# Mutating a nanobody against a DUF192 protein

The target is a DUF192 domain-containing protein from Candidatus Jorgensenbacteria.

Target sequence: MRVARAFNKTKNTLVSQNVLLLETIKEKTKGMLAFREPRAVYFETRWGIYTFGMKFAIDIAVLNNGGEIIAIRKNMKPRRLFFWNPKFKKVLELPAGSAIELGNEICISP

Starting nanobody (both chains are numbered sequentially): QVQLQESGGGLVEAGGSLRLSCLGSGLTLGDYNVGWFRQAPGKEREFVASIKKGSGSTNYADSVKGRFTISRDNAKNTVYLQMSSLKPEDTAVYYCAGLVGYLLHVWGQGTQVTVSS

Modelled complex:
Amino acid sequence: MRVARAFNKTKNTLVSQNVLLLETIKEKTKGMLAFREPRAVYFETRWGIYTFGMKFAIDIAVLNNGGEIIAIRKNMKPRRLFFWNPKFKKVLELPAGSAIELGNEICISP
Amino acid sequence: QVQLQESGGGLVEAGGSLRLSCLGSGLTLGDYNVGWFRQAPGKEREFVASIKKGSGSTNYADSVKGRFTISRDNAKNTVYLQMSSLKPEDTAVYYCAGLVGYLLHVWGQGTQVTVSS
């Protein structure tokens, strides 16, 4: 399982030192559900998120190809649905209260 | 082409019953957790019921427990939602979705259920 850093270029701040890159169906099936505590994960999906089985709130950002946040849900509680324009597929999930806002440009690098 | 197609919606009087179907094409529904969701006018889409792949264990929103039953028939590549004791607040467009973990992988187009008082 690969790890990356997430940096907020707009605010010049580190978002996370350890973002798990989820690439396979098996990894995505587990996702954030594999952890007892919220952590940063990145994956690609288009059709929405339903936080069933989640045990904590998270922040979710959807990025365009340039790394700009085009859709965001802060403090998303368990058992909630989140949808966005499905032309966008880059999803960054973070612990709730992360320093990100709509329109911020996020750089994710290994 | 992966698709889900809902059917069985319609107009029904309060206290009545309907059975919704979710037919998969281009995918084997038995390989997915499958959920039913609904959206009433002016409201957010909400969870109704789910059935896990493999075990077939089920889960329900509190508002429908005891009235709705989700089931699957893998031979027919179909998931059902049996709705009984329907109430006007059950009026919504009902969608089925296939899930990979908590990721909504594929949605149906929806079927309208209208419960008159």

Every structure and binding effect here is a computed prediction, at best a reasonable guess, and none was measured.

## L103N

The first mutation put asparagine at L103, a CDR3 residue that rested against the target's K28, F43, T45 and I49. Computed binding went down sharply, and the mutant could not be placed reliably on the target. A polar amide probably suited this largely greasy patch poorly.

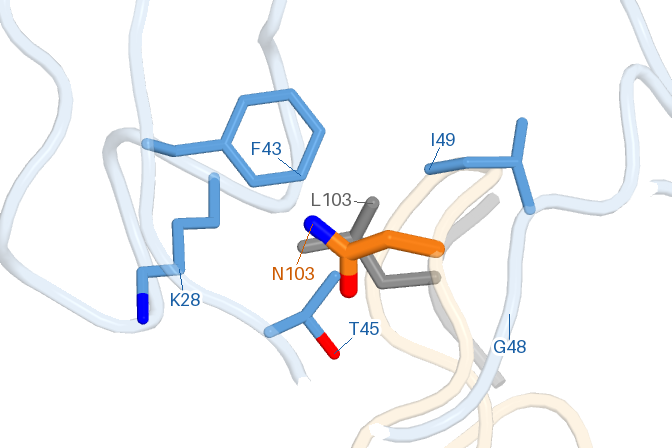
L103N near target K28, F43, T45 and I49, with the old side chain gray, the new one orange and target residues blue. Each close-up shows one of several predicted models, with close polar atoms joined by dashes; the text counts only contacts that most of the models share.

## Y102D

In CDR3, Y102 lay among target G31, M32, L33, I49 and M54, hydrogen bonding to E93 and the backbones of M32 and Y50. With aspartate there, the nanobody was expected to be a weaker binder, and its position was uncertain. Losing the ring and bringing negative charge near E93 were both plausible causes.

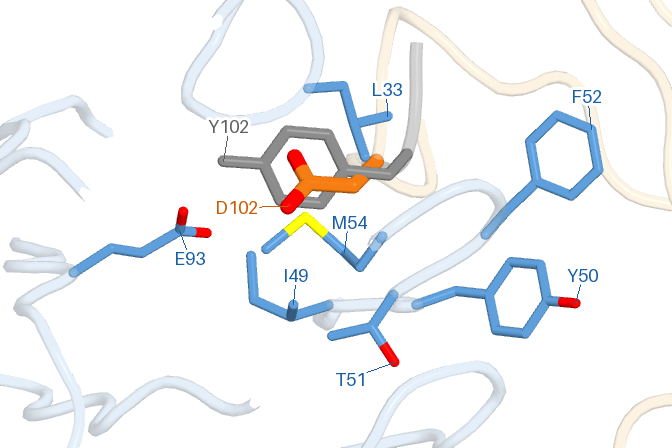
Y102D with target L33, I49, M54 and E93.

## L103P

Proline was next to replace the leucine beside target F43 and I49. Computed binding fell steeply, with no trustworthy complex. Proline restricts the backbone, which may have disturbed the neighboring binder residues' hydrogen bonds to the target.

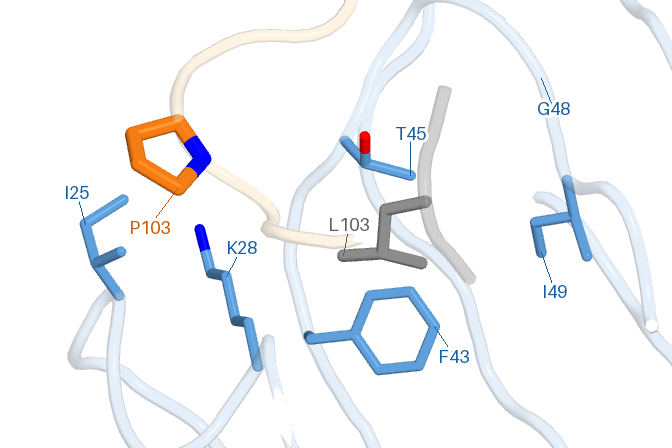
L103P laid onto the earlier design's pose, near target K28, F43, T45 and I49.

## G101V

G101 in CDR3 only grazed target K28 and T29. Valine made for a weaker predicted binder with no dependable placement. Such sparse contacts explained little, though the loop may have needed glycine's flexibility.

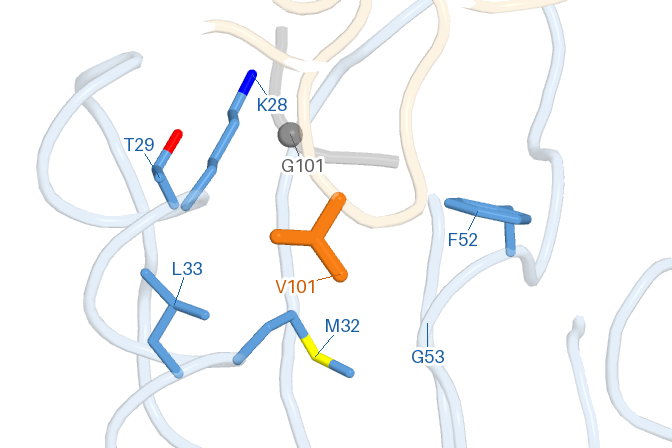
G101V with target K28, T29 and M32.

## L103G and L104W

This mutant removed the side chain facing target F43 and enlarged L104, which touched target G48, I49 and Y50 and shared a backbone hydrogen bond with G48. Computed binding went far down, and no convincing arrangement emerged. Lost packing, a looser loop or tryptophan's bulk could each have contributed.

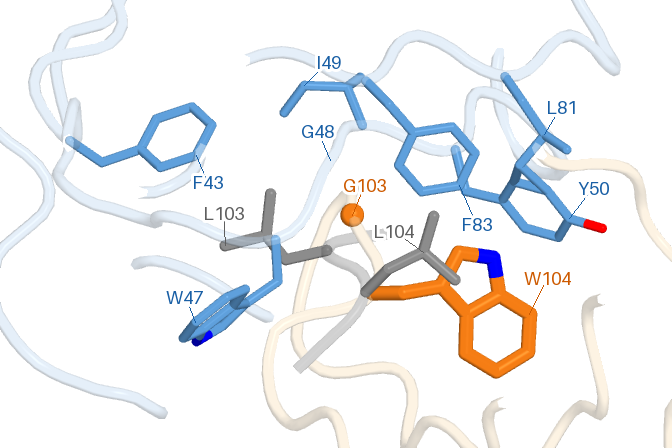
L103G and L104W with target F43, G48, I49 and Y50.

## Y102W

Tryptophan replaced the tyrosine that reached target M32, M54 and E93. Computed binding was essentially unchanged, so the starting design remained the current lead. W102 kept the hydrogen bonds to target Y50 and E93, lost the one to M32 and added packing on F35 and T51. The site seemed to accept either ring.

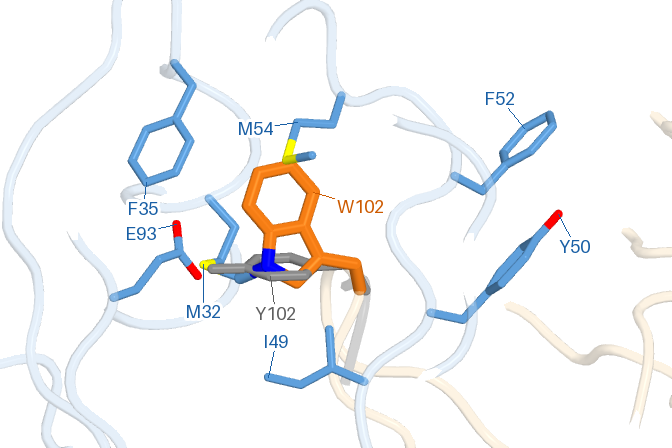
Y102W with target M32, F35, Y50, M54 and E93.

## L103A

Alanine shortened the leucine that touched target K28, F43, T45 and I49. Computed binding went up, and this mutant became the current lead.

A103 sat against target M32, F43 and T45. Binder L104 gained a backbone hydrogen bond to target T45, and binder N33 and S50 took over from N59 in touching target F52. A methyl group may have let the loop settle closer, without asparagine's polarity or proline's constraints.

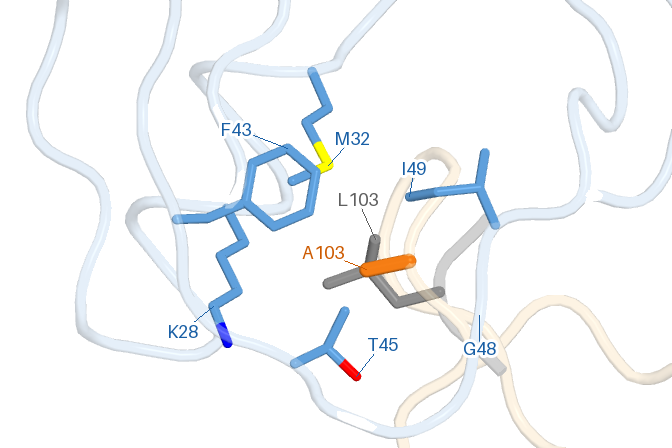
L103A with target M32, F43, T45 and I49.

## S50R and Y102W

In the current lead, S50 of CDR2 touched target F52, while Y102 packed against target T51, M54 and E93. Arginine and tryptophan together were expected to give a stronger binder, and both were carried forward.

R50 stayed on target F52, which binder N59 also regained. W102 spread onto target M32, L33, I49 and G53 and hydrogen bonded to E93. Tryptophan's earlier neutral result hinted at a role for arginine, but the background had changed, so neither could take sole credit.

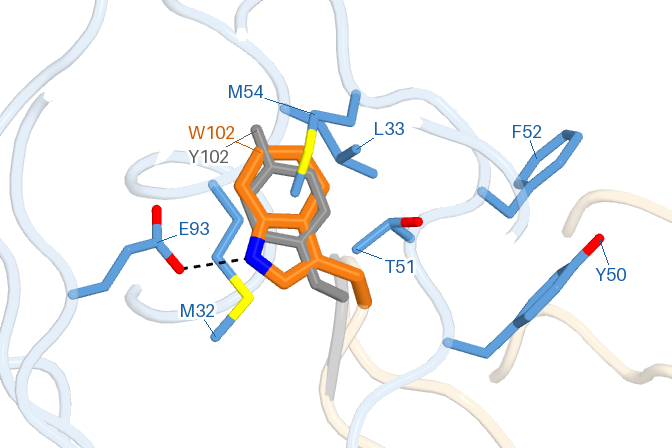
Y102W with target M32, L33, T51, M54 and E93.

## L104S and H105L

Binder L104 lay along target W47 through Y50, and H105, also in CDR3, made a backbone hydrogen bond to W47. Changing them to serine and leucine sent computed binding far down and left the complex unresolved. Serine probably gave up hydrophobic packing, but the two effects could not be separated.

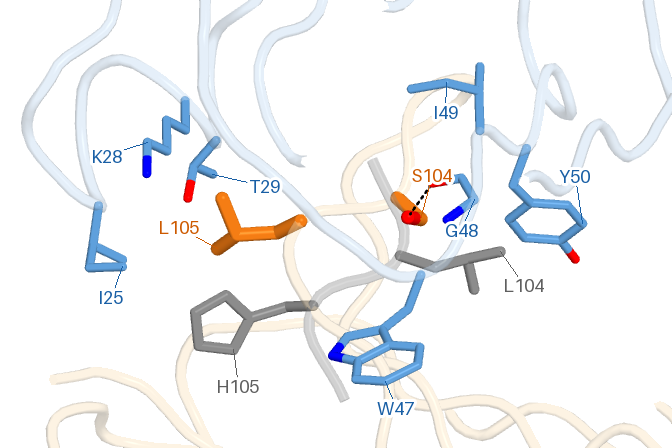
L104S and H105L with target W47, G48, I49 and Y50.

## L104I

Isoleucine replaced the same leucine, which also had backbone hydrogen bonds to target T45 and G48. The mutant was expected to be a stronger binder and became the current lead.

I104 kept the same contacts, while binder L99 lost target Y50, so contacts did not explain the gain. Isoleucine's preference for an extended backbone may have suited this stretch.

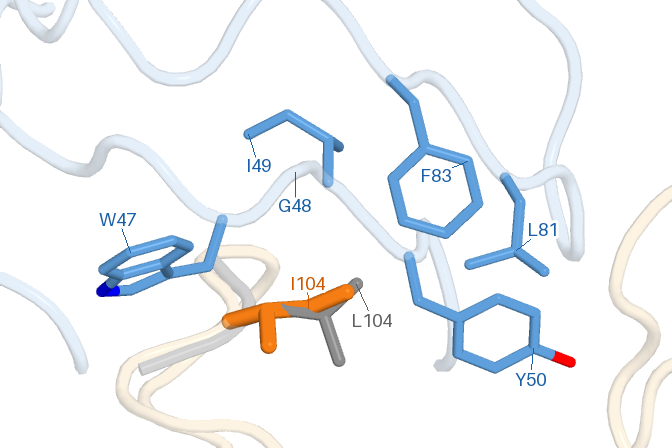
L104I with target W47, G48, I49 and Y50.

## R50Q and A103F

Glutamine replaced binder R50, which leaned on target F52, and phenylalanine replaced A103, beside target M32 and F43. Computed binding dropped heavily.

Q50 hardly reached F52. F103 added target K28, but binder Y32 came away from target I25. Lost CDR2 packing or a ring crowding the CDR3 site could have been responsible.

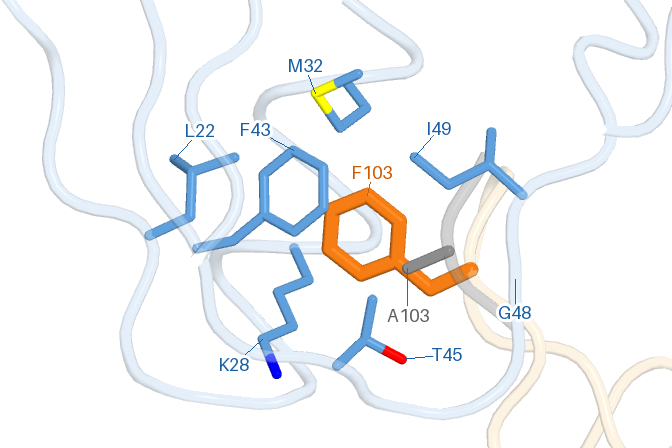
A103F with target K28, M32 and F43.

## H105L

Leucine now went in alone at H105, which only brushed target W47 in the current lead. The result was a much weaker predicted binder.

L105 made a backbone hydrogen bond to W47, and a few contacts appeared elsewhere, but binder F47, R50 and W102 lost packing on target Y50, F52 and T51, respectively. The interface seemed to shift, though the contacts did not clearly account for so large a loss.

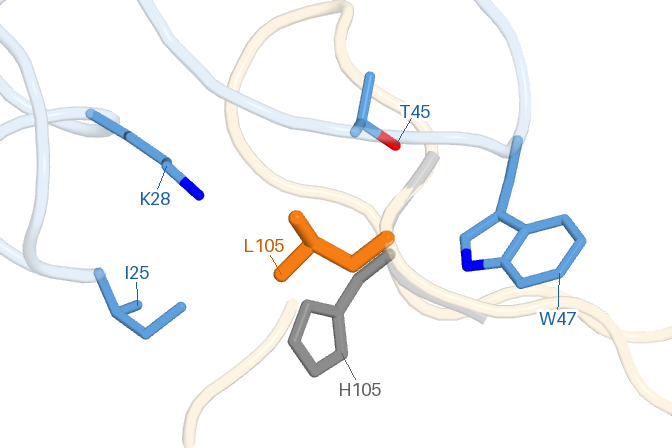
H105L with target K28, T45 and W47.

## I104A and H105D

This pair trimmed I104, which lined target W47 through Y50, and put aspartate at the lightly engaged H105. Computed binding went down a long way.

D105 formed a salt bridge with target K28 and a hydrogen bond to T45, but A104 kept only its backbone bond to G48. The new polar contacts apparently could not offset the lost packing, the lost histidine or both.

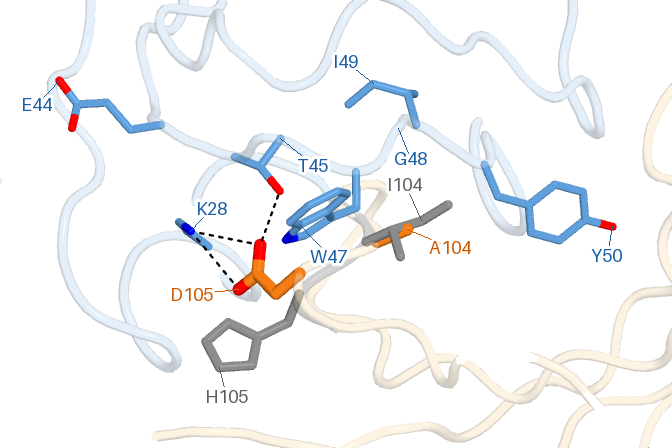
I104A and H105D with target K28, T45, W47 and Y50.

## Y32I and A103G

Binder Y32 in CDR1 rested on target I25, and A103 on target M32 and F43. With isoleucine and glycine in their places, the nanobody was expected to be a far weaker binder.

Both new residues made only glancing contact, and binder R50 and N59 stopped packing on target F52. Alanine's methyl may have been the minimum that site needed, although losing the tyrosine could also have mattered.

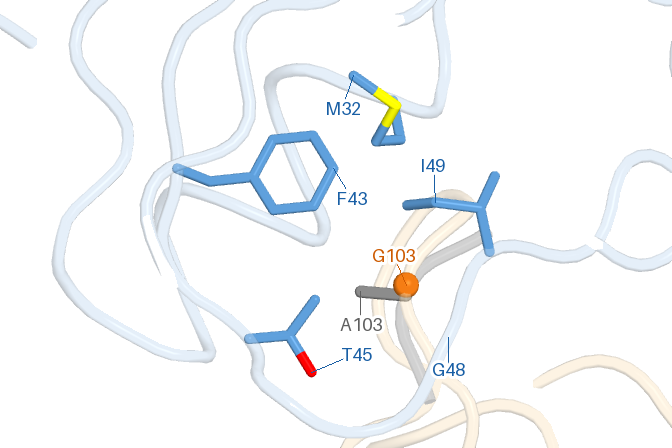
A103G with target M32, F43 and T45.

## W102F

Phenylalanine replaced W102, which touched target M32, L33, I49, T51, M54 and E93. Computed binding went down.

F102 kept the backbone bond to target Y50 and reached F35, F52 and G53, but left L33, I49 and E93. Unlike tyrosine and tryptophan, phenylalanine has no side-chain hydrogen bond donor, which may have made it a poorer fit near E93.

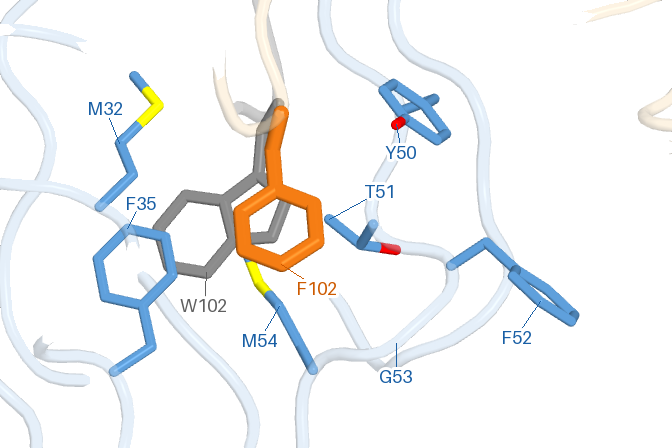
W102F with target M32, F35, F52 and M54.

## N33Y and N59M

Binder N33 in CDR1 had no consistent target contact, while N59 in CDR2 touched target F52. Tyrosine and methionine raised computed binding, and both were kept.

Y33 reached target L33, and M59 covered F52 and G53. Binder R50 traded its packing on F52 for hydrogen bonds to target Y50 and the F52 backbone, while binder F37 and F47 left Y50. Larger, less polar side chains probably suited this hydrophobic rim, though neither was tested alone.

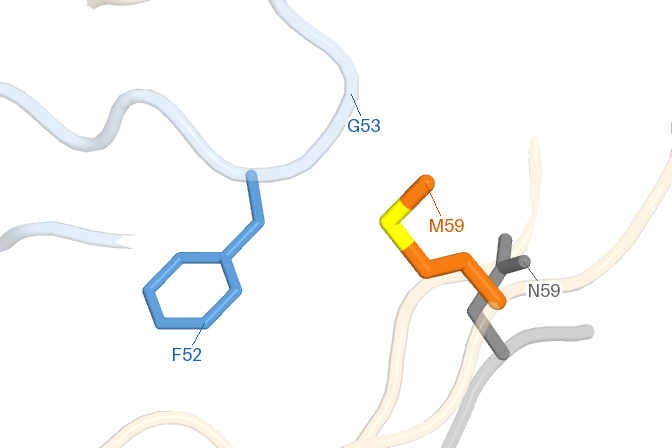
N59M with target F52 and G53.

## The final design

That mutant was the best overall, combining N33Y, S50R, N59M, Y102W, L103A and L104I. It was expected to be a much stronger binder than the start, with a confidently modelled interface.

Final sequence: QVQLQESGGGLVEAGGSLRLSCLGSGLTLGDYYVGWFRQAPGKEREFVARIKKGSGSTMYADSVKGRFTISRDNAKNTVYLQMSSLKPEDTAVYYCAGLVGWAIHVWGQGTQVTVSS

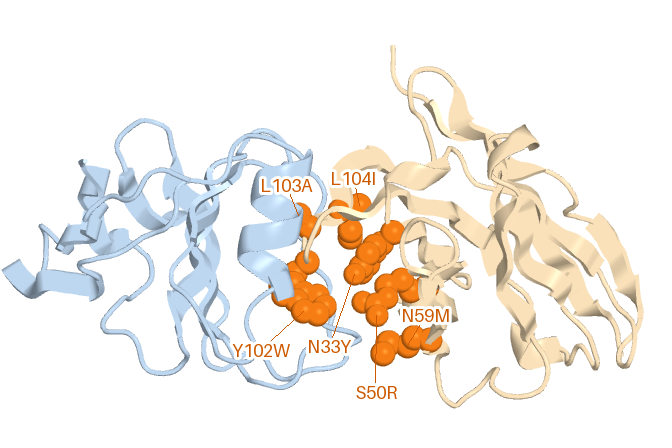
The final complex, with the target pale blue, the binder pale orange and side chains that differ from the start as orange spheres.

## What this target wants

The predictions favor a CDR3 that hydrogen bonds through its backbone to target T45, W47, G48 and Y50. Binder position 102 did best with tryptophan or tyrosine near target M32, M54 and E93. Position 103 preferred alanine against target F43, and 104 preferred isoleucine beside target W47 and G48. G101 and H105 were best left alone, despite their light contacts.

Around that core, the predictions favor binder Y32 on target I25, Y33 on target L33, and R50 and M59 near target Y50 and F52, though these were only changed in pairs. The unmutated framework added support, with binder F37, R45 and W107 covering target L81, F83 and W47, and binder D62 forming a salt bridge with target R79.

The modelled results argue against valine at 101, aspartate or phenylalanine at 102, asparagine or proline at 103, and leucine at 105. Glycine or phenylalanine at 103, and serine, alanine or tryptophan at 104, also look risky, although each came with a second mutation.